The target is a plasmid maintenance system antidote protein of the XRE family, from Geovibrionaceae, possibly a single domain of it.

Target sequence: MFDRSKITRELSHPGEILKDIYIADTPGLTQQKLAYALGVSFRTINQICNKHRGVTPEVAVRLAKYFNTSPELWLNLQMSYDLQKAERTVDVSNIKPMAV

Starting binder, a 94-residue minibinder: SKKTYKEEVKEFAEELVDALKALEKEVKDKELKKLVKKLIKEAEELKEASPKAVKKFKKSIKKGRRKVFDKAESIDAQAIVALILAIVLAPKDQ

Computed backbone of the complex, before any changes:
Amino acid sequence: MFDRSKITRELSHPGEILKDIYIADTPGLTQQKLAYALGVSFRTINQICNKHRGVTPEVAVRLAKYFNTSPELWLNLQMSYDLQKAERTVDVSNIKPMAV
Amino acid sequence: SKKTYKEEVKEFAEELVDALKALEKEVKDKELKKLVKKLIKEAEELKEASPKAVKKFKKSIKKGRRKVFDKAESIDAQAIVALILAIVLAPKDQ
Repeated sequence: MFDRSKITRELSHPGEILKDIYIADTPGLTQQKLAYALGVSFRTINQICNKHRGVTPEVAVRLAKYFNTSPELWLNLQMSYDLQKAERTVDVSNIKPMAV
Repeated sequence: SKKTYKEEVKEFAEELVDALKALEKEVKDKELKKLVKKLIKEAEELKEASPKAVKKFKKSIKKGRRKVFDKAESIDAQAIVALILAIVLAPKDQ
């Protein structure tokens, strides 16, 4: 298994991947048109793209259908972002591992 | 101490090569393996940190996305492609 703890860079938010890769790679697509196609509000898509909102499982399923991806692609992007952030900010130095 | 842009791109390239090699092992289709091997070769070239090499690699990732990353079906491959995509956008200047 790849050891993600060796990644030193801040991982991109899934909204940046959506905006800069998927929307940008689709000629004529706007955040408004995507929101309409997905059946979600423009605010939802805009806040995700601007990194103010995460991708939920419901939105992941909708994105996967529209872009022909797995839903897990979007959920893994979100999890990796959140986990890296938590690992860099949460202090666990006082938590003792369970005895084995 | 503070890292230079060149040092950051080199570390980025090393992380990408490791992730792409892990992906190669998860991909079963021979033609998709060839595409991943090409991406590995291009990622190794990123160690030179030229803006041209970074731009070329980002184009190759976008082109390969539809064939490999969007359709990765094993649990391990899905996790690896998400990391690759998240790493790829980290250097935003170029």

The site spans the target's N-terminal stretch from Met1 to Ser12, the helical surface from Glu16 to Asp25, and the loop and helix from Phe67 to Ser80. The binder faces it with helices 1, 3 and 4. All structures and effects here are computed, and none has been confirmed by experiment. Each design is compared with the reference, the best binder up to that point.

## Design 1

Do E8R, F12G and D76S leave the target bound more firmly than the starting binder does? No, the prediction is less firmly.

In helix 1, the binder's Glu8 forms a salt bridge with target Arg9, which Phe12 only grazes. Binder Asp76 has no steady partner. The variant cannot be placed reliably. Arginine facing arginine and a helix-loosening glycine are both plausible causes.

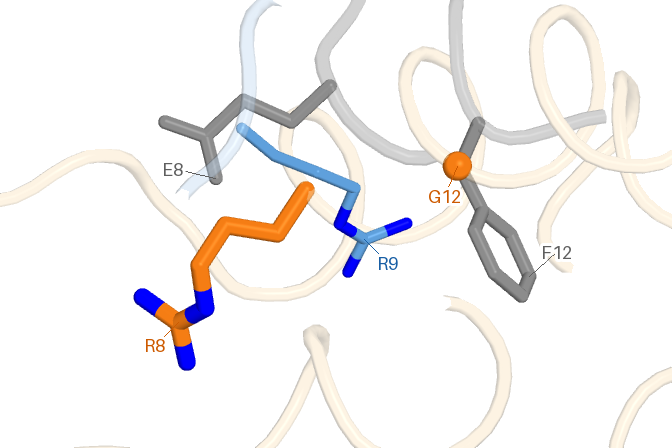
E8R and F12G near target Arg9, with old side chains gray, new ones orange and target residues blue. In every panel, a dashed line is a polar contact in that particular model; a bond that most other predictions lack is treated as absent in the text.

## Design 2

Is the binder improved by A86N? It appears not; predicted binding worsens.

Binder Ala86, in helix 4, rests against target Leu11 while its backbone hydrogen-bonds to target Ser12. With asparagine, no clear binding mode emerges, suggesting that the chains approach too closely here for an amide side chain.

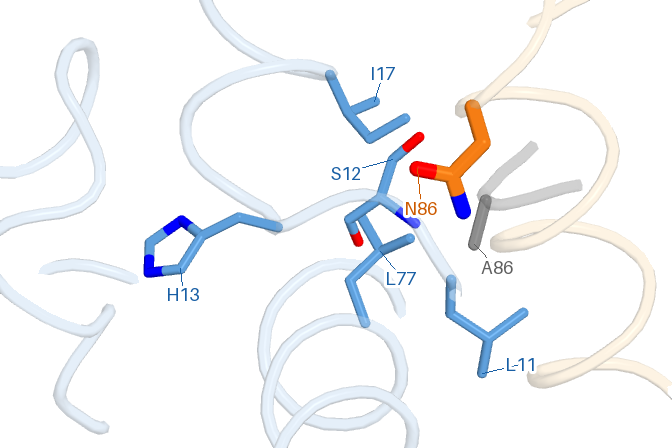
A86N laid onto the earlier pose, with target Leu11, Ser12, His13, Ile17 and Leu77.

## Design 3

Suppose we are considering ordering the A19R, A79E and V81K variant: does it bind better or worse than the reference? Far worse, by prediction.

Binder Ala19 lies against target Phe2, while binder Ala79 and Val81 brush target Asn76 and Leu73, respectively. The new arrangement is uncertain. Three charges probably suit these largely nonpolar surroundings poorly, though their effects cannot be separated.

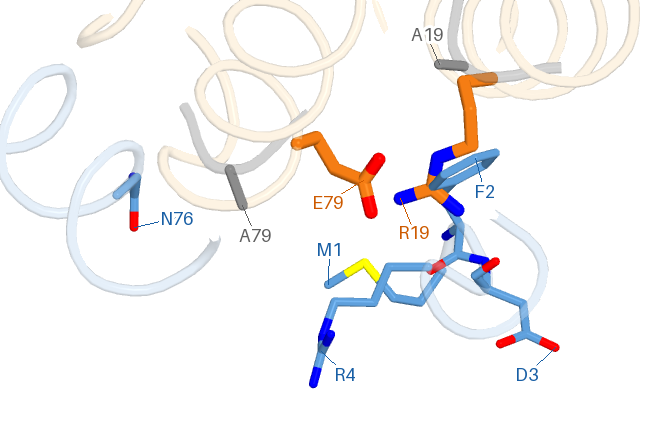
A79E and A19R laid onto the earlier pose, with target Met1, Phe2, Asp3, Arg4 and Asn76.

## Design 4

Would F12H help or hurt the interaction? It is predicted to help.

The binder's Phe12 hardly reaches target Arg9, whereas His12 settles against it. A smaller ring that can accept a hydrogen bond may be a better neighbor for arginine. Binder Lys62 also gains a salt bridge with target Asp25. F12H is carried into the new reference.

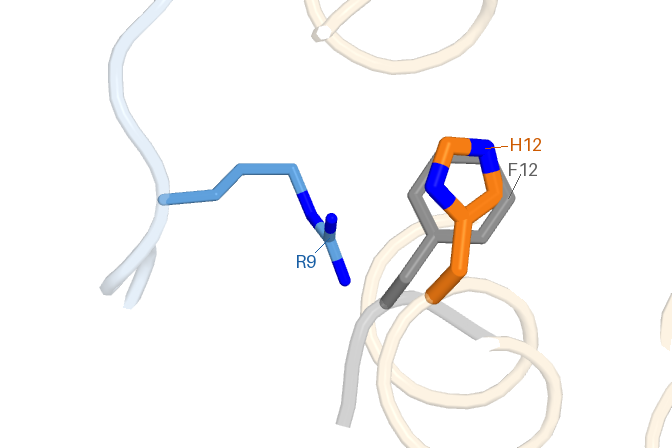
F12H beside target Arg9.

## Design 5

Is binding lower or higher after D70S, K71M and A90G? It is computed to be much lower.

Binder Asp70, in helix 3, hydrogen-bonds to target Tyr22 and the backbone of target Ser70. Binder Lys71 skims target Asn68, and binder Ala90 meets target Arg9 and Ser12. The variant has no dependable placement. Serine may be too short to reach the tyrosine, and glycine may fray helix 4.

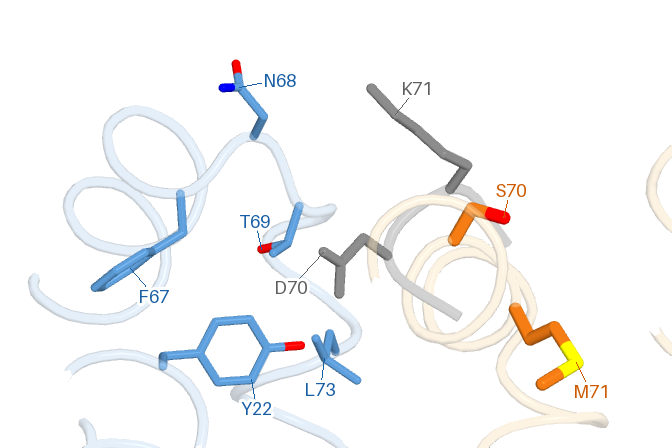
D70S and K71M laid onto the earlier pose, with target Tyr22, Phe67, Asn68, Thr69 and Leu73.

## Design 6

Does A82T give a firmer hold than the reference? No, the modelled hold is weaker.

Binder Ala82 sits against target Asn76 and Leu77, where two helices meet. Threonine leaves the docking unresolved. Its branched, polar side chain probably crowds a spot that accommodates a methyl group.

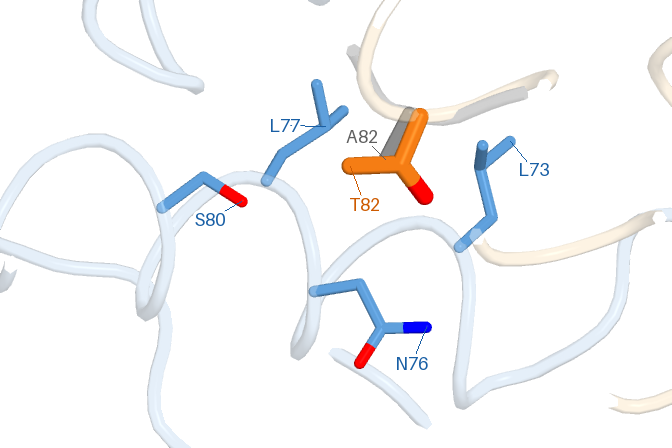
A82T with target Leu73, Asn76, Leu77 and Ser80.

## Design 7

Do D76T, A79D and L83E improve the binder? It appears not; predicted binding falls sharply.

Binder Asp76 and Ala79 only graze target Met1 and Asn76, respectively, but binder Leu83 nestles among target Phe2, Arg4 and Leu11. No convincing complex is found for the variant. Burying glutamate in place of that leucine is a likely cost, and the new aspartate may add to it.

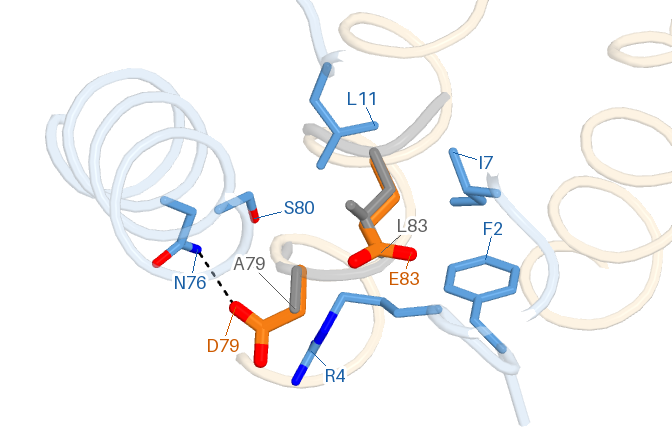
L83E and A79D with target Phe2, Arg4, Ile7, Leu11, Asn76 and Ser80.

## Design 8

Would a variant with E11D and D70E bind better or worse? Worse; expected binding drops.

Shortening binder Glu11 loses its hydrogen bond to target Thr8. Lengthening binder Asp70 keeps the bond to target Tyr22 but loses the contacts with target Thr69 and Ser70. The binder shifts, gaining some packing but giving up other contacts, including its Lys62 salt bridge. Both charges are conserved, so reach seems to matter at one or both positions.

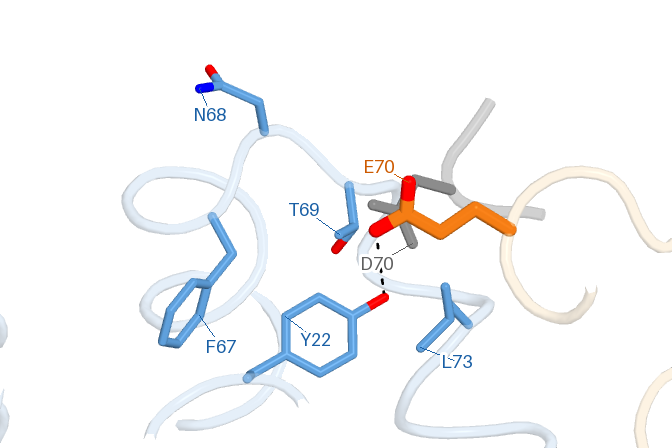
D70E with target Tyr22, Phe67, Asn68, Thr69 and Leu73.

## Design 9

Would A22L and L89E help or hurt? They hurt the predicted interaction badly.

Binder Ala22 touches target Phe2, and binder Leu89 covers target Ile17 and Ile21. Where the variant sits is unclear. Glutamate would bring charge onto the two isoleucines, close to the target's acidic Glu16 and Asp20, while leucine might crowd the phenylalanine.

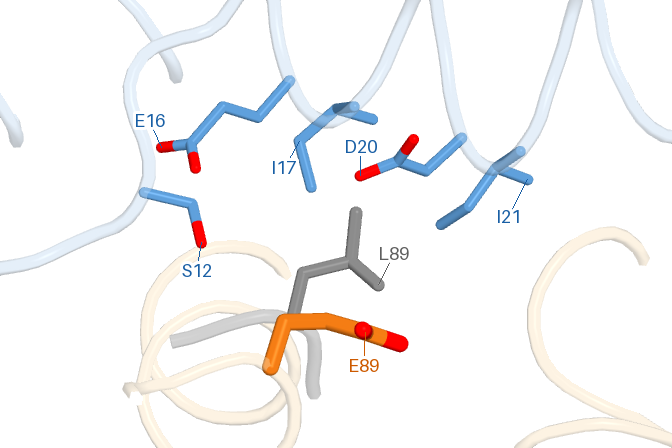
L89E with target Ser12, Glu16, Ile17, Asp20 and Ile21.

## Design 10

Is binding lower or higher after A22G? Lower, according to the prediction.

Removing the methyl group of binder Ala22 ends its steady contact with target Phe2, and a hydrogen bond between binder Gln78 and target Asn76 also disappears. Even this small nonpolar contact seems useful, although glycine may also weaken helix 1.

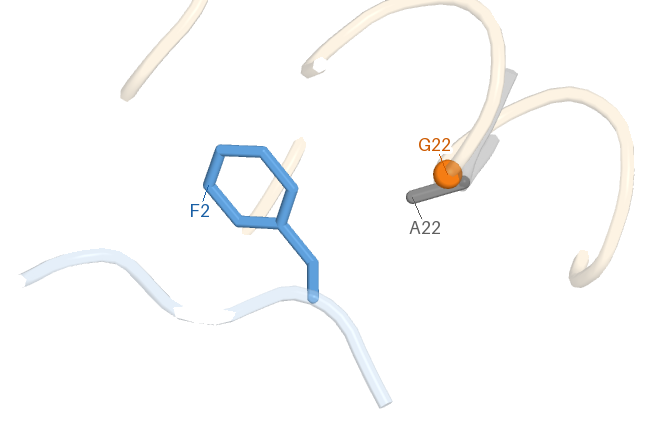
A22G beside target Phe2.

## Design 11

Do E8F, D76E and A82K leave the target held more firmly? No, far less firmly in the prediction.

In the reference, binder Glu8 and Asp76 make only glancing contacts with target Arg9 and Met1. Binder Ala82 is close against target Asn76 and Leu77. The variant finds no well-defined position. Given the threonine result, a long, charged lysine at 82 is the leading suspect.

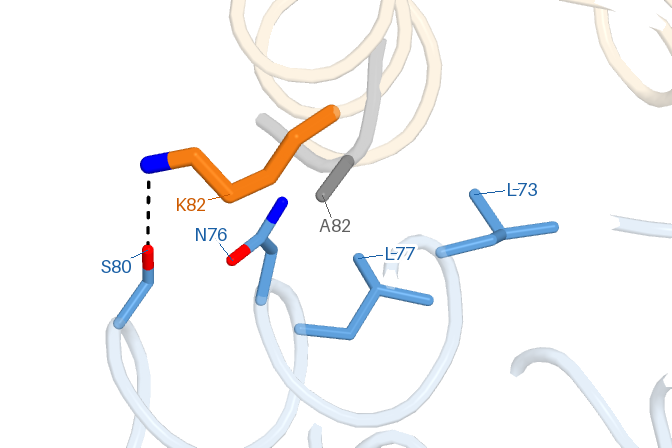
A82K with target Leu73, Asn76, Leu77 and Ser80.

## Design 12

Is the binder improved by I87E? Apparently not; modelled binding worsens.

Binder Ile87 leans on target Ile7. With glutamate, the two proteins have no reliable fit. Target Arg9 is nearby, but any attraction to it seems insufficient to replace the hydrophobic contact.

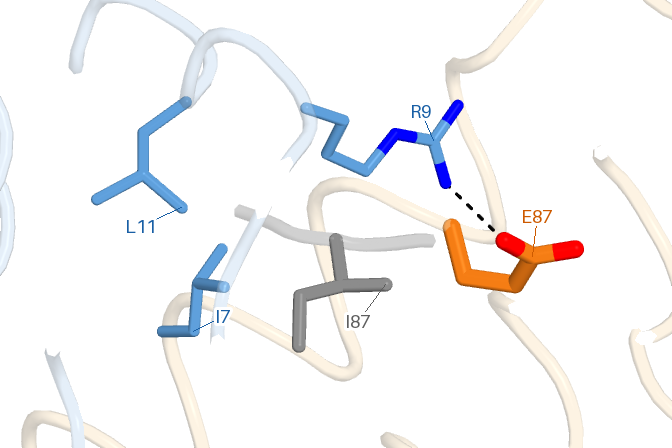
I87E with target Ile7, Arg9 and Leu11.

## Design 13

If we order the I75F, A79I and A86S variant, should we expect better or worse binding? Better; predicted binding improves greatly.

Binder Ser86 keeps alanine's contacts with target Leu11 and Ser12 and adds a backbone-to-backbone hydrogen bond to the latter. Serine may fit where asparagine does not because it is smaller. Binder Ile79, like alanine, just brushes target Asn76, and position 75 still has no steady partner.

Elsewhere, binder Lys71 and Leu89 gain hydrogen bonds to target Asn68 and Arg9, respectively, while the Lys62 salt bridge goes. No single substitution can be credited, and all three enter the reference.

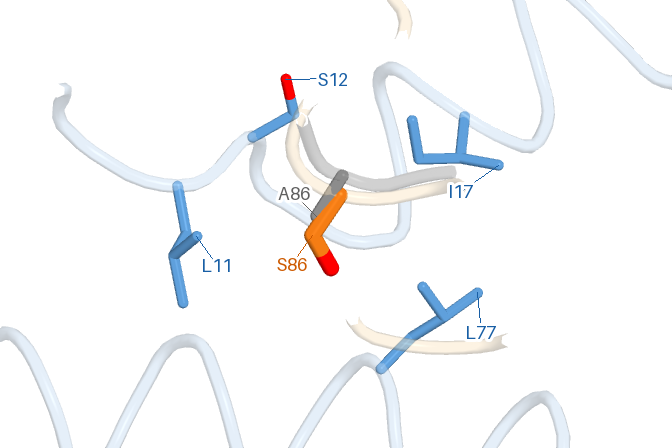
A86S with target Leu11, Ser12, Ile17 and Leu77.

## Design 14

Would D70N and P91L help or hurt? They are predicted to help a great deal.

Binder Asn70 retains the hydrogen bond to target Tyr22 and the packing on Tyr22 and Thr69, but loses the backbone bond to target Ser70. Keeping aspartate's length without its charge may suit this spot. Binder position 91, in a loop, makes no steady contact before or after.

The binder's Glu15 trades target Ile7 and Thr8 for a salt bridge with Arg9, its Arg65 reaches target Ile21, and its Phe75 meets target Asn76. The local contacts alone do not explain so large a gain. Both substitutions join the reference.

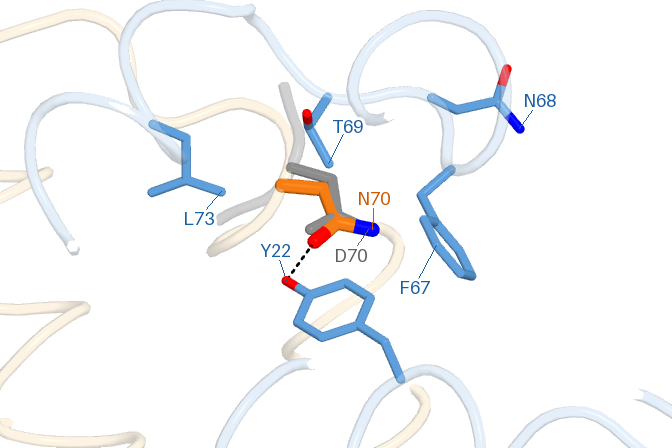
D70N with target Tyr22, Phe67, Asn68, Thr69 and Leu73.

## Design 15

Is binding lower or higher after K71E, S86V and I87G? Much lower, as computed.

Binder Lys71 and Ser86 hydrogen-bond to the target backbone at Asn68 and Ser12, respectively, and binder Ile87 now rests on target Arg9. The variant's placement is doubtful. Neither glutamate nor valine can donate a side-chain hydrogen bond, and glycine offers almost nothing to pack with, so all three may contribute.

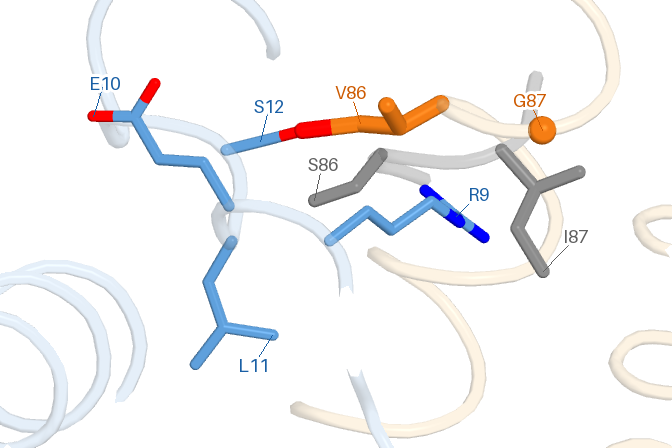
S86V and I87G with target Arg9, Glu10, Leu11 and Ser12.

## Design 16

Do K38E and I79E tighten the hold on the target? No, the predicted hold is far weaker.

Binder position 38, in helix 2, has no steady target contact either way. Binder Ile79 now lies against target Phe2 and Arg4. Glutamate still touches Phe2 and forms a salt bridge with Arg4, but binder Ala22, Phe75 and Gln78 lose packing on target Phe2, Asn76 and Glu72, respectively. The salt bridge may not repay the lost hydrophobic surface, though K38E could also play a part.

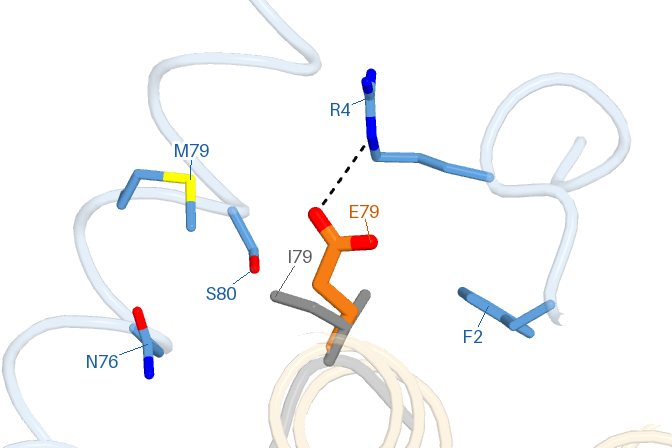
I79E with target Phe2, Arg4, Asn76, Met79 and Ser80.

## Design 17

Does A72N improve the binder? It appears not; expected binding worsens markedly.

Binder Ala72, in the loop between helices 3 and 4, skims target Ser70. Asparagine reaches target Glu72, but its neighbors lose contacts: binder Asn70 no longer packs against target Tyr22, Lys71 loses its bond to target Asn68, and Phe75 leaves target Asn76. The larger residue probably disturbs how the loop is seated.

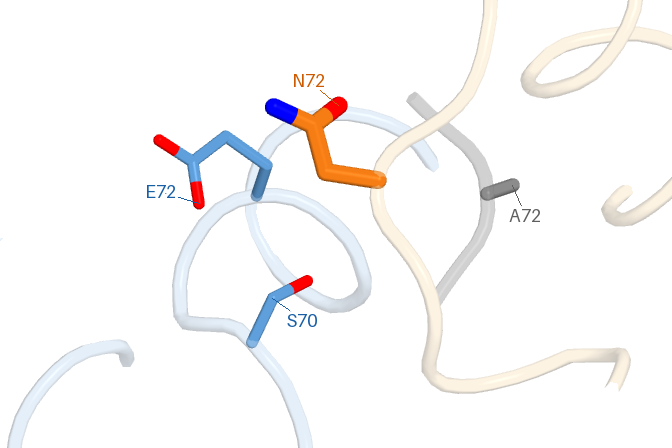
A72N with target Ser70 and Glu72, the old binder laid onto the new pose.

## Design 18

Would a variant with F69L, Q78L and S86A bind better or worse? Far worse; modelled binding drops steeply.

Binder Phe69 scarcely touches target Leu73, while Leu69 contacts target Ile21, Tyr22, Leu73 and Leu77. Binder Leu78 also packs against the target but cannot make glutamine's hydrogen bonds to target Ser70 and Asn76. Binder Ala86 loses serine's bond to target Ser12 and its packing on Leu11, and binder Arg65 and Asn70 stop packing on target Tyr22. The added hydrophobic contact seemingly fails to offset these losses.

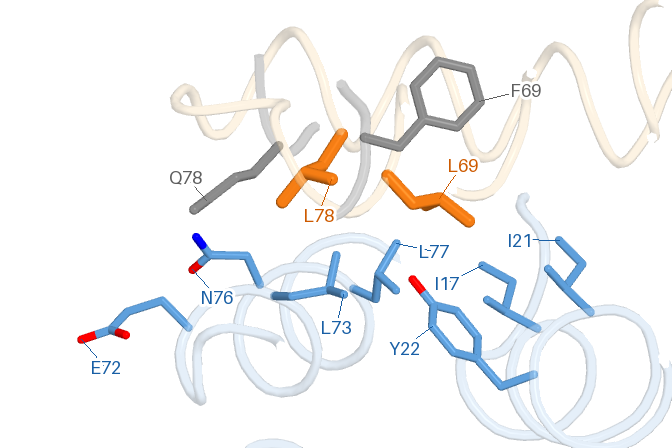
Q78L and F69L with target Ile17, Ile21, Tyr22, Glu72, Leu73, Asn76 and Leu77.

## What the target wants

Design 14 is the best overall. It carries F12H, D70N, I75F, A79I, A86S and P91L, and is predicted to bind far better than the start, with a confidently modelled interface.

Final sequence: SKKTYKEEVKEHAEELVDALKALEKEVKDKELKKLVKKLIKEAEELKEASPKAVKKFKKSIKKGRRKVFNKAESFDAQIIVALILSIVLALKDQ

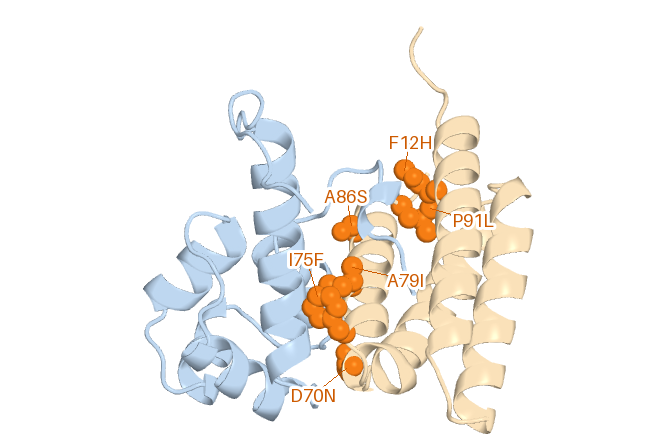
The final complex, with the target pale blue, the binder pale orange and side chains that differ from the start as orange spheres.

The predictions favor a mostly nonpolar face on the binder's helix 4. Its Ile79, Ile80, Leu83 and Ile87 meet the target's N-terminal stretch around Phe2, Ile7, Arg9 and Leu11, with binder Ala22 also touching Phe2. Binder Leu85, Val88 and Leu89 cover the target's Ile17 and Ile21 patch, and binder Phe75 and Val81 lie along the target helix bearing Leu73 and Asn76. Small side chains are favored at binder positions 72, 82 and 86.

Around this core, the predictions favor well-placed polar groups. Binder His12 and Glu15 engage target Arg9, Arg65 pairs with target Asp25, and Asn70 bonds to target Tyr22. Binder Lys71 and Ser86 bond to the target backbone, and Gln78 to target Ser70 and Asn76. Several of these preferences rest on grouped substitutions and remain tentative.

The predictions disfavor charges on the nonpolar face, even beside a target arginine, as well as extra bulk at the tight spots, glycine in the contacting helices, and giving up hydrogen bonds for more packing.